Reading a nanobody interface on an HxlR family regulator

A phenylalanine on one of the target's helices sits where two nanobody loops meet, with CDR1 and CDR3 both resting against it. The target is an HxlR family transcriptional regulator from Actinomycetes, and the site is largely helical, rich in leucine and dotted with polar groups. All structures and binding effects here are computed estimates, and none has been tested experimentally.

Target sequence: MTGTSTKPGTPGDQAAPGSIVGPQRELLDQLLDKWGQLLLTSLCQQPRRFNELKRELDGITQKSLTQALRRLERNGLVERQVLKQRPIAVEYRITPLGRTLDKPFLTLLAWTADHLAEVEQHRDAYDQDSDNL

Starting nanobody: QVQLVESGGGLVQAGGSLRLSCAASGFGLLIYGGHWYRQAPGKEREWVAAIRTPTGRTHYADSVKGRFTISRDNAKNTVYLQMNSLKPEDTAVYYCNVDLLNLGGRTYNYWGQGTQVTVSS

Predicted structure:
Amino acid sequence: MTGTSTKPGTPGDQAAPGSIVGPQRELLDQLLDKWGQLLLTSLCQQPRRFNELKRELDGITQKSLTQALRRLERNGLVERQVLKQRPIAVEYRITPLGRTLDKPFLTLLAWTADHLAEVEQHRDAYDQDSDNL
Amino acid sequence: QVQLVESGGGLVQAGGSLRLSCAASGFGLLIYGGHWYRQAPGKEREWVAAIRTPTGRTHYADSVKGRFTISRDNAKNTVYLQMNSLKPEDTAVYYCNVDLLNLGGRTYNYWGQGTQVTVSS
Repeated sequence: MTGTSTKPGTPGDQAAPGSIVGPQRELLDQLLDKWGQLLLTSLCQQPRRFNELKRELDGITQKSLTQALRRLERNGLVERQVLKQRPIAVEYRITPLGRTLDKPFLTLLAWTADHLAEVEQHRDAYDQDSDNL
Repeated sequence: QVQLVESGGGLVQAGGSLRLSCAASGFGLLIYGGHWYRQAPGKEREWVAAIRTPTGRTHYADSVKGRFTISRDNAKNTVYLQMNSLKPEDTAVYYCNVDLLNLGGRTYNYWGQGTQVTVSS
């Protein structure tokens, strides 16, 4: 039998430490994007069309809005729904997965609100030390 | 949809106490500034108290100083008004007005629907 090399087991019963840092790091970076934060908050209130979002997010370019929505859709946090084809009408809405982010985001916001004064005191002390300028 | 849930109103005897709550519900929106207003029958709405984040500094109308305390609980996304030594003149509909912050850096302002406080002699 050719294939007499049966499936080998894990060498030496020692598994190399696994790391899935890249995908998790990428997701974390995308979650902290300011346009993504604003979009998730807006779409949690109600489904919205592209031009409604563009008007609501003052200062966003069409390119930036398109890219932010694509990232959110790719991560399963927002879904795009075609309502009708003549004329084309498309709506964006938050997904159940996207809604699960409310608590983590509120927790981070609460931390910043509770500790910003202390952080600013540290910043001021650091900035007053001429060795750090 | 953003909602402010006001609670804690009711009927109380003069000299009594009540605690009003104003809790924000809405995705990714933290109360960073809170205000209480009141409107007695036939009168204009008047400001009562304010609290600001991050300092937590509080401010009060002269008519309530020493009797009312505004506070917040950021973990519960809630602003409170502790009302002590209540007088019949405190009878009004009490409204919260809150400034909300999103992690994207935008701020929003909302009014509550009001809660009735009635102080009997």

Numbering is sequential along each chain and follows no antibody scheme. At the start, binder Phe27 and Leu30 in CDR1 lie against the target's helices, while CDR3 contributes Leu101, Asn102, Leu103 and Arg106. Each step makes one swap in the parent sequence, meaning the best design so far.

Step 1 is Gly28Ala, and its predicted effect is stronger binding. This CDR1 glycine hydrogen-bonds through its backbone to target Asp102. Alanine keeps that bond and sets a methyl group against target Phe105. The added nonpolar contact seems to outweigh the loss of a backbone hydrogen bond from binder Phe27 to target Thr41. Ala28 joins the parent sequence.

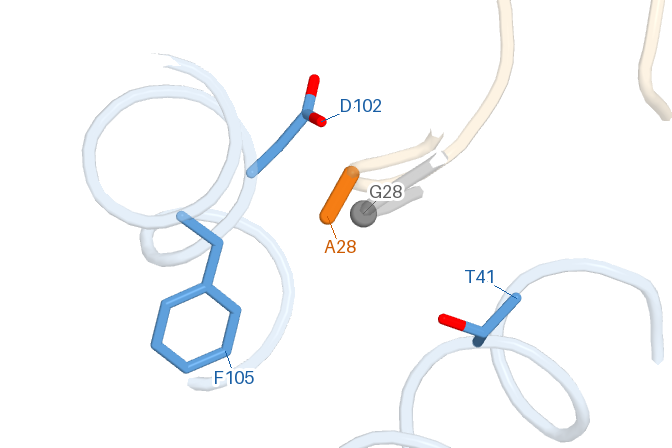
Gly28Ala, with the old residue in gray, the new one in orange, and target Thr41, Asp102 and Phe105 in blue. Here and below, any dashes link polar atoms that lie close in one sampled model; the discussion ignores those that don't recur across predictions.

Step 2, Thr53Val: predicted binding deteriorates sharply versus the parent sequence. This CDR2 threonine has no lasting contact with the target, yet with valine the binder cannot be placed reliably. Trading a hydroxyl for a methyl might disturb the loop itself, but the contacts offer no explanation.

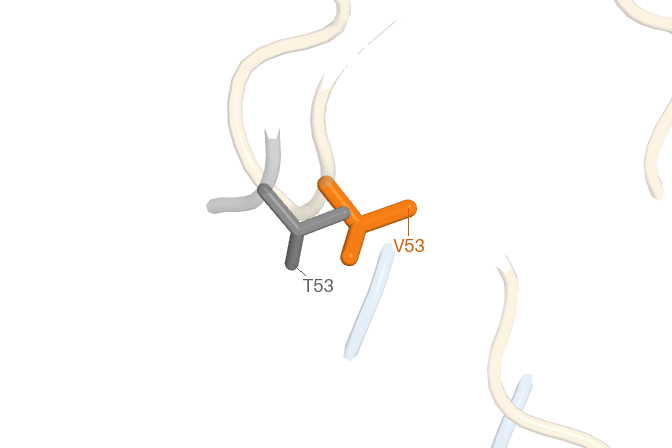
Thr53Val, with no target residue near enough to draw.

In step 3, modeled affinity after Leu101Met stands below that of the parent sequence. The binder's CDR3 leucine rests against target Leu109, which methionine only grazes. A slimmer, more flexible chain probably fills this spot less well.

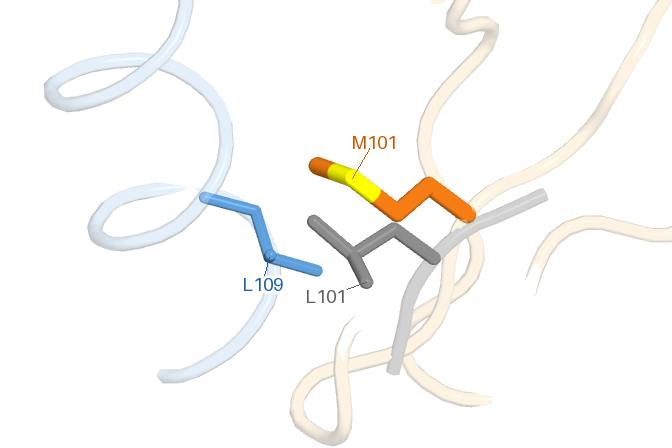
Leu101Met beside target Leu109.

If Pro54Leu is applied in step 4, binding is expected to go down. In the parent sequence this CDR2 proline just brushes target Leu116, whereas leucine settles against target Ala113. The new contact may be worth less than the backbone rigidity that proline supplies.

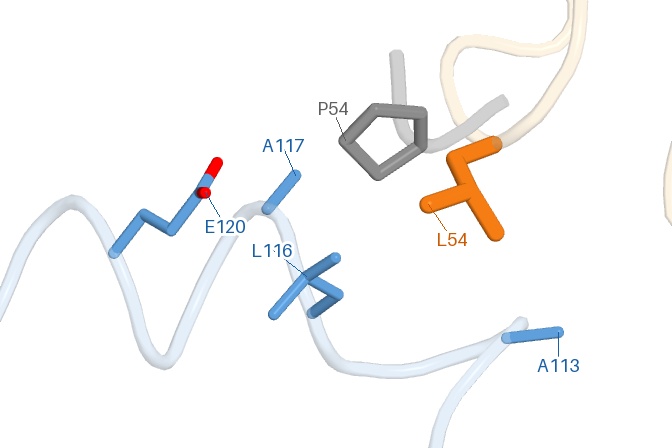
Pro54Leu with target Ala113, Leu116, Ala117 and Glu120.

Carrying Phe27Ile in step 5, the modeled complex appears far less stable than with the parent sequence. The binder's ring sits in a pocket formed by target Leu40, Thr41, Cys44, Ile94, Arg99, Leu101, Asp102 and Phe105. With isoleucine, no dependable binding arrangement emerges. Isoleucine is just as greasy, so the pocket presumably needs the size and flat shape of the ring.

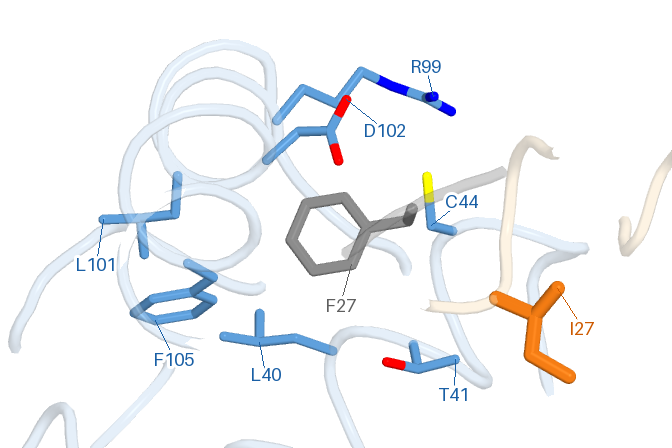
Phe27Ile laid onto the earlier design's pose, among target residues including Leu40, Cys44, Arg99 and Phe105.

In step 6, Asn102Phe within CDR3 is predicted to disfavor binding strongly. The asparagine lies against target Gln37 and Leu38 and hydrogen-bonds to both the Gln37 backbone and Thr41. Phenylalanine merely leans on Thr41. Its ring cannot make those bonds, which likely accounts for much of the loss.

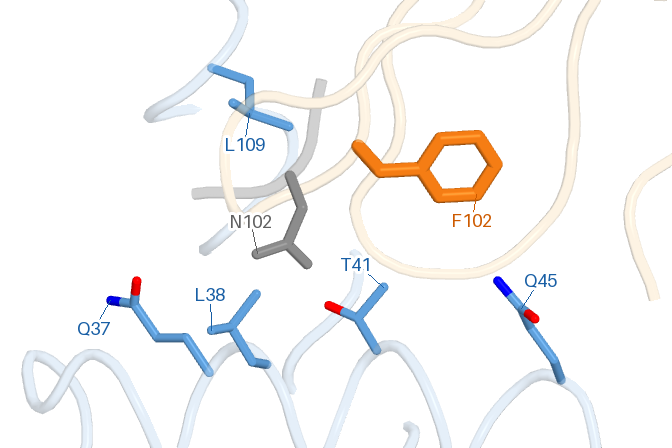
Asn102Phe with target Gln37, Leu38, Thr41, Gln45 and Leu109.

The expected effect of Leu101Val, in step 7, is weaker binding. Valine hardly reaches target Leu109, where the binder's leucine makes a steady contact. Since both a shorter branched chain and an unbranched one lose ground, the fit appears to depend on leucine's combination of reach and shape.

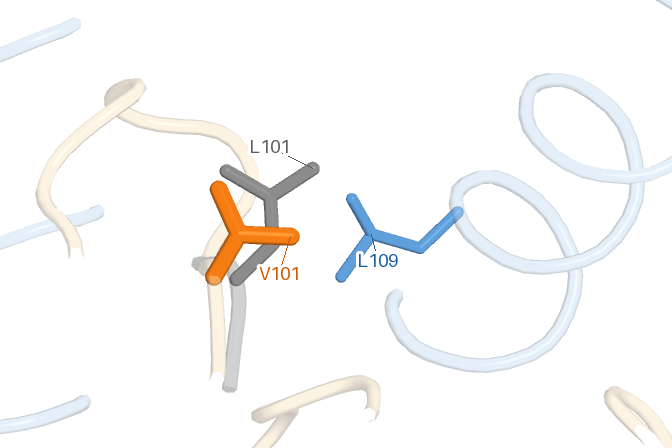
Leu101Val beside target Leu109.

Step 8, Asn102Gln: computed binding falls far below that of the parent sequence. Glutamine offers the same amide one carbon farther out. It still touches target Thr41, but loses both hydrogen bonds and the packing against target Gln37 and Leu38. Polarity alone seems insufficient, which makes sense because hydrogen bonds are sensitive to distance and angle.

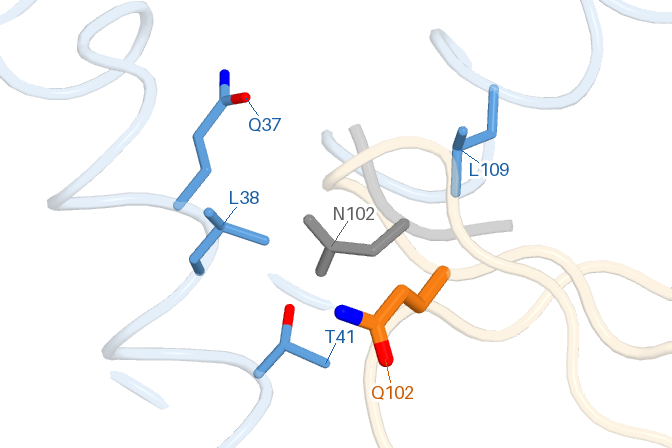
Asn102Gln with target Gln37, Leu38, Thr41 and Leu109.

In step 9, predicted affinity after Gly26Pro stands far below that of the parent sequence. This CDR1 glycine only skims target Asp102, and the proline variant finds no convincing position on the target. Proline restricts the backbone and removes its amide hydrogen, so it may distort the loop just ahead of binder Phe27.

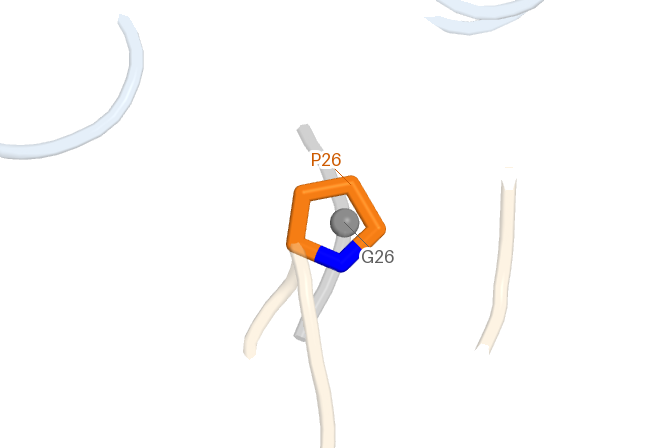
Gly26Pro laid onto the earlier design's pose, with no target residue near enough to draw.

If Tyr108Arg is applied in step 10, binding is expected to stay about flat. The CDR3 tyrosine makes glancing contact with target Leu38 and Thr41, and arginine makes none that lasts. Little seems to be lost or gained, and the parent sequence keeps its tyrosine.

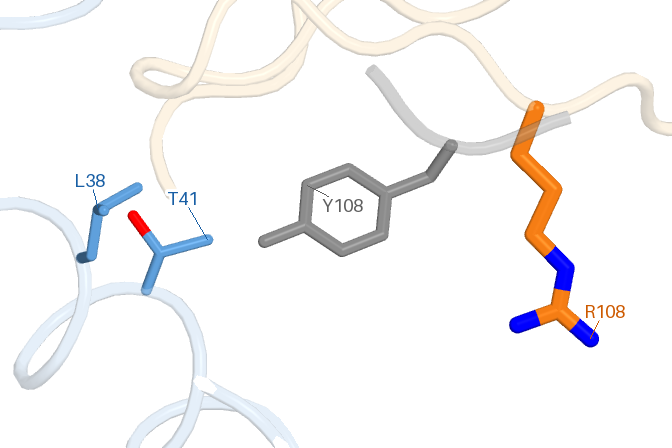
Tyr108Arg with target Leu38 and Thr41.

With Leu30Ala in step 11, the modeled complex appears much less stable than with the parent sequence. This CDR1 leucine covers a nonpolar stretch of helix made of target Leu106, Leu109 and Ala110. Alanine leaves the binder's placement uncertain, probably because a lone methyl cannot span that patch.

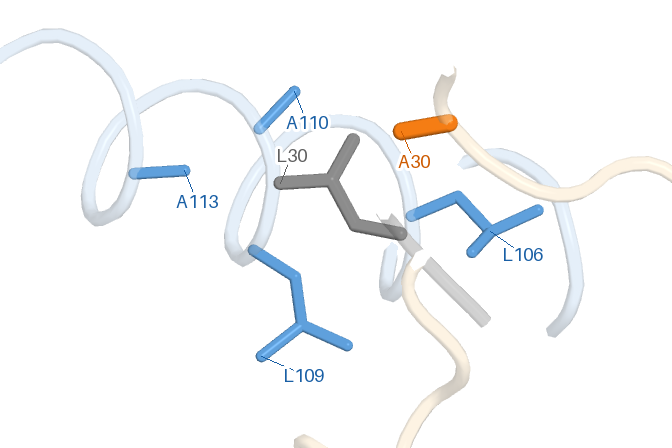
Leu30Ala with target Leu106, Leu109, Ala110 and Ala113.

In step 12, Leu29Phe within CDR1 is predicted to disfavor binding. Both side chains rest on target Thr41, so the larger ring gains no new partner. The contacts do not show why it fares worse.

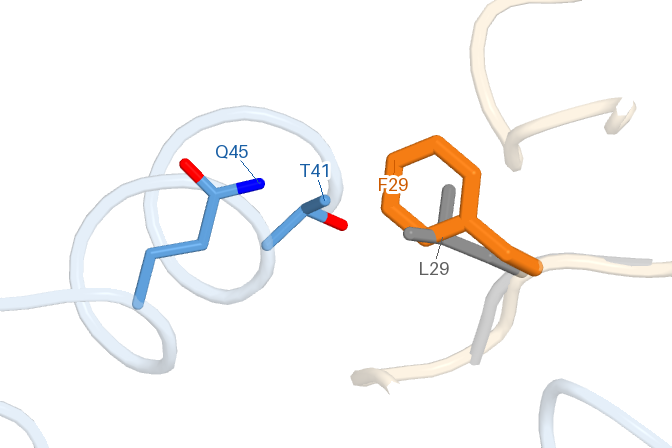
Leu29Phe with target Thr41 and Gln45.

Step 13 is Leu30Ser, and its predicted effect is much weaker binding. Where leucine lies across target Leu106, Leu109 and Ala110, serine yields no trustworthy model of the complex. Alanine suffers too, so missing hydrophobic bulk is a simpler explanation than the added hydroxyl.

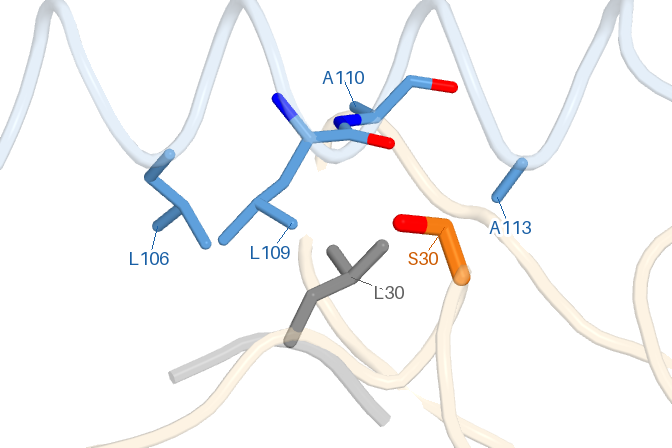
Leu30Ser laid onto the earlier design's pose, with target Leu106, Leu109, Ala110 and Ala113.

Step 14, Phe27Leu: predicted binding drops steeply versus the parent sequence. Phenylalanine fills the pocket around target Leu40, Cys44 and Leu101, while the leucine variant has no well-defined bound position. Leucine branches farther from the backbone than isoleucine, yet both lose heavily, which again points to the missing ring.

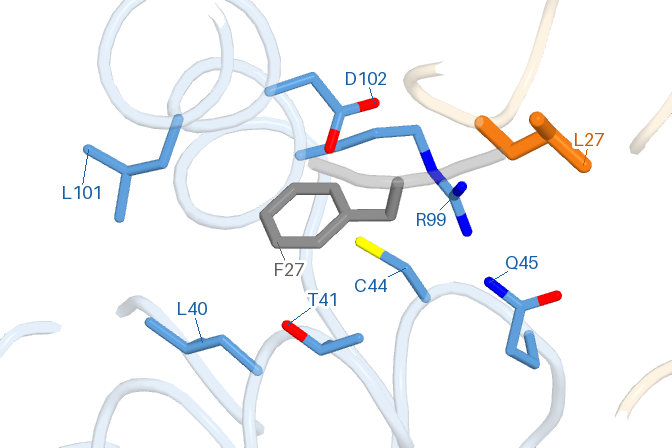
Phe27Leu among target residues including Leu40, Thr41, Cys44 and Leu101.

In step 15, computed affinity after Phe27Asn stands far below that of the parent sequence. The ring's snug fit against target Leu40, Ile94 and their neighbors gives way to an uncertain placement. Asparagine is both smaller and polar, and burying an amide in a mostly nonpolar pocket would probably be costly.

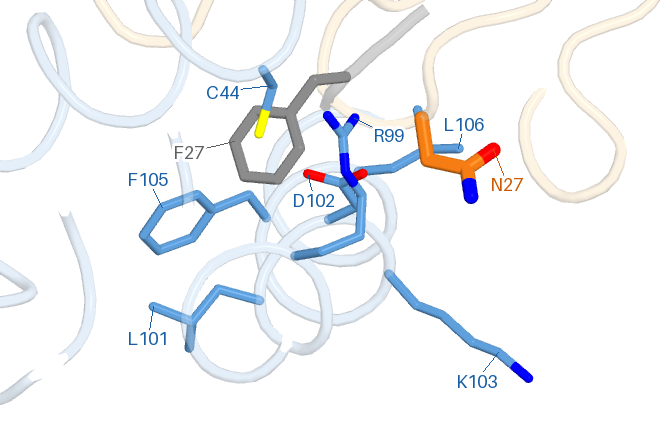
Phe27Asn among target residues including Cys44, Arg99, Asp102 and Phe105.

If Tyr110Leu is applied in step 16, binding is expected to go down a long way. This tyrosine at the end of CDR3 only brushes target Gln45, and leucine holds no steady contact. So faint a contact does not explain so large a drop. The tyrosine may instead help support the binder's own loops.

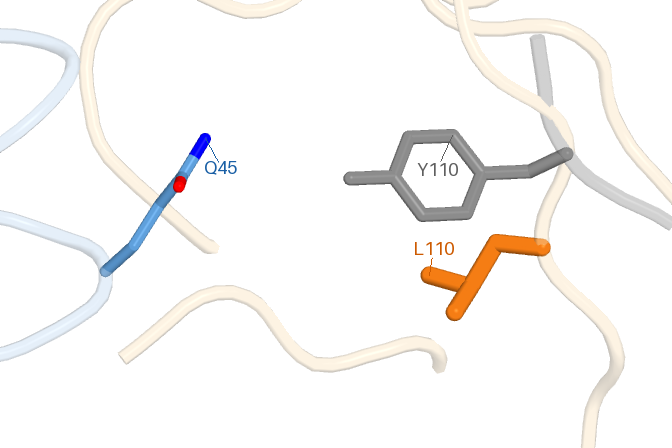
Tyr110Leu near target Gln45.

Carrying Gly26Tyr in step 17, the modeled complex appears more stable than with the parent sequence. Tyrosine, like glycine, only skims target Asp102, so the contacts leave the gain unexplained. It may steady CDR1 by limiting glycine's freedom while allowing a backbone shape that proline forbids. Tyr26 is kept.

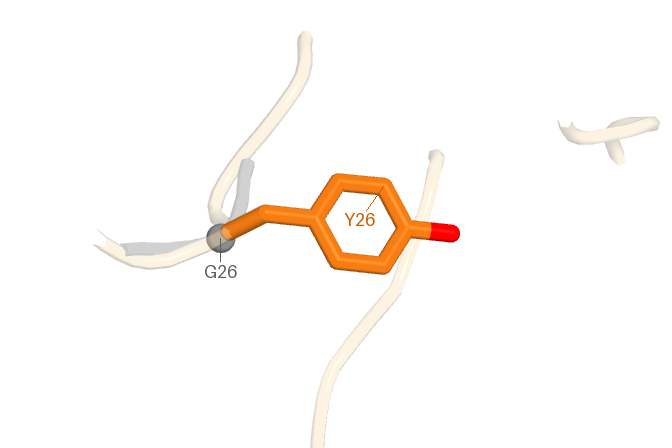
Gly26Tyr, with no target residue near enough to draw.

The best design overall is Gly26Tyr/Gly28Ala. It is predicted to bind far better than the starting nanobody, and its interface is modeled with confidence.

Final sequence: QVQLVESGGGLVQAGGSLRLSCAASYFALLIYGGHWYRQAPGKEREWVAAIRTPTGRTHYADSVKGRFTISRDNAKNTVYLQMNSLKPEDTAVYYCNVDLLNLGGRTYNYWGQGTQVTVSS

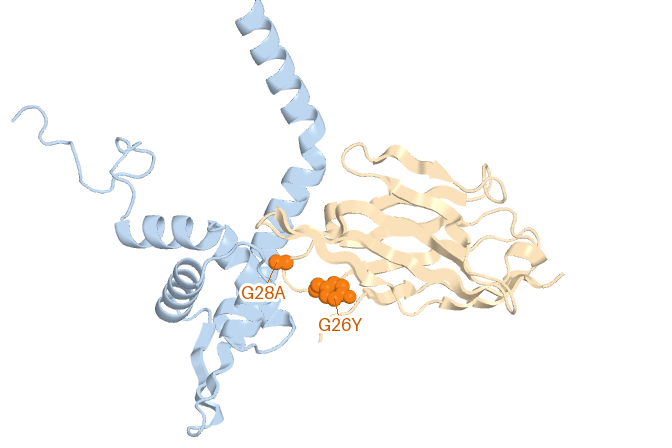
The whole final complex, with the target in pale blue, the binder in pale orange and the changed side chains, Tyr26 and Ala28, as orange spheres.

Against this target, the predictions favor a binder built around three side chains. These are the aromatic ring of Phe27 in the pocket by target Leu40 and Cys44, the hydrophobic bulk of Leu30 across target Leu106, Leu109 and Ala110, and the short amide of Asn102 bonding to target Gln37 and Thr41. Around them, the models prefer alanine at binder position 28, tyrosine at 26, leucine at 29 and 101, and proline at 54. Binder Asn74, Leu103 and Arg106 also contact the target but are never varied, while position 108 tolerates arginine.

The predictions argue against replacing the binder's ring at 27 with a smaller aliphatic or polar group, shrinking 30, enlarging 102 or putting proline at 26. They also favor keeping binder Thr53 and Tyr110, even though these make little or no contact with the target.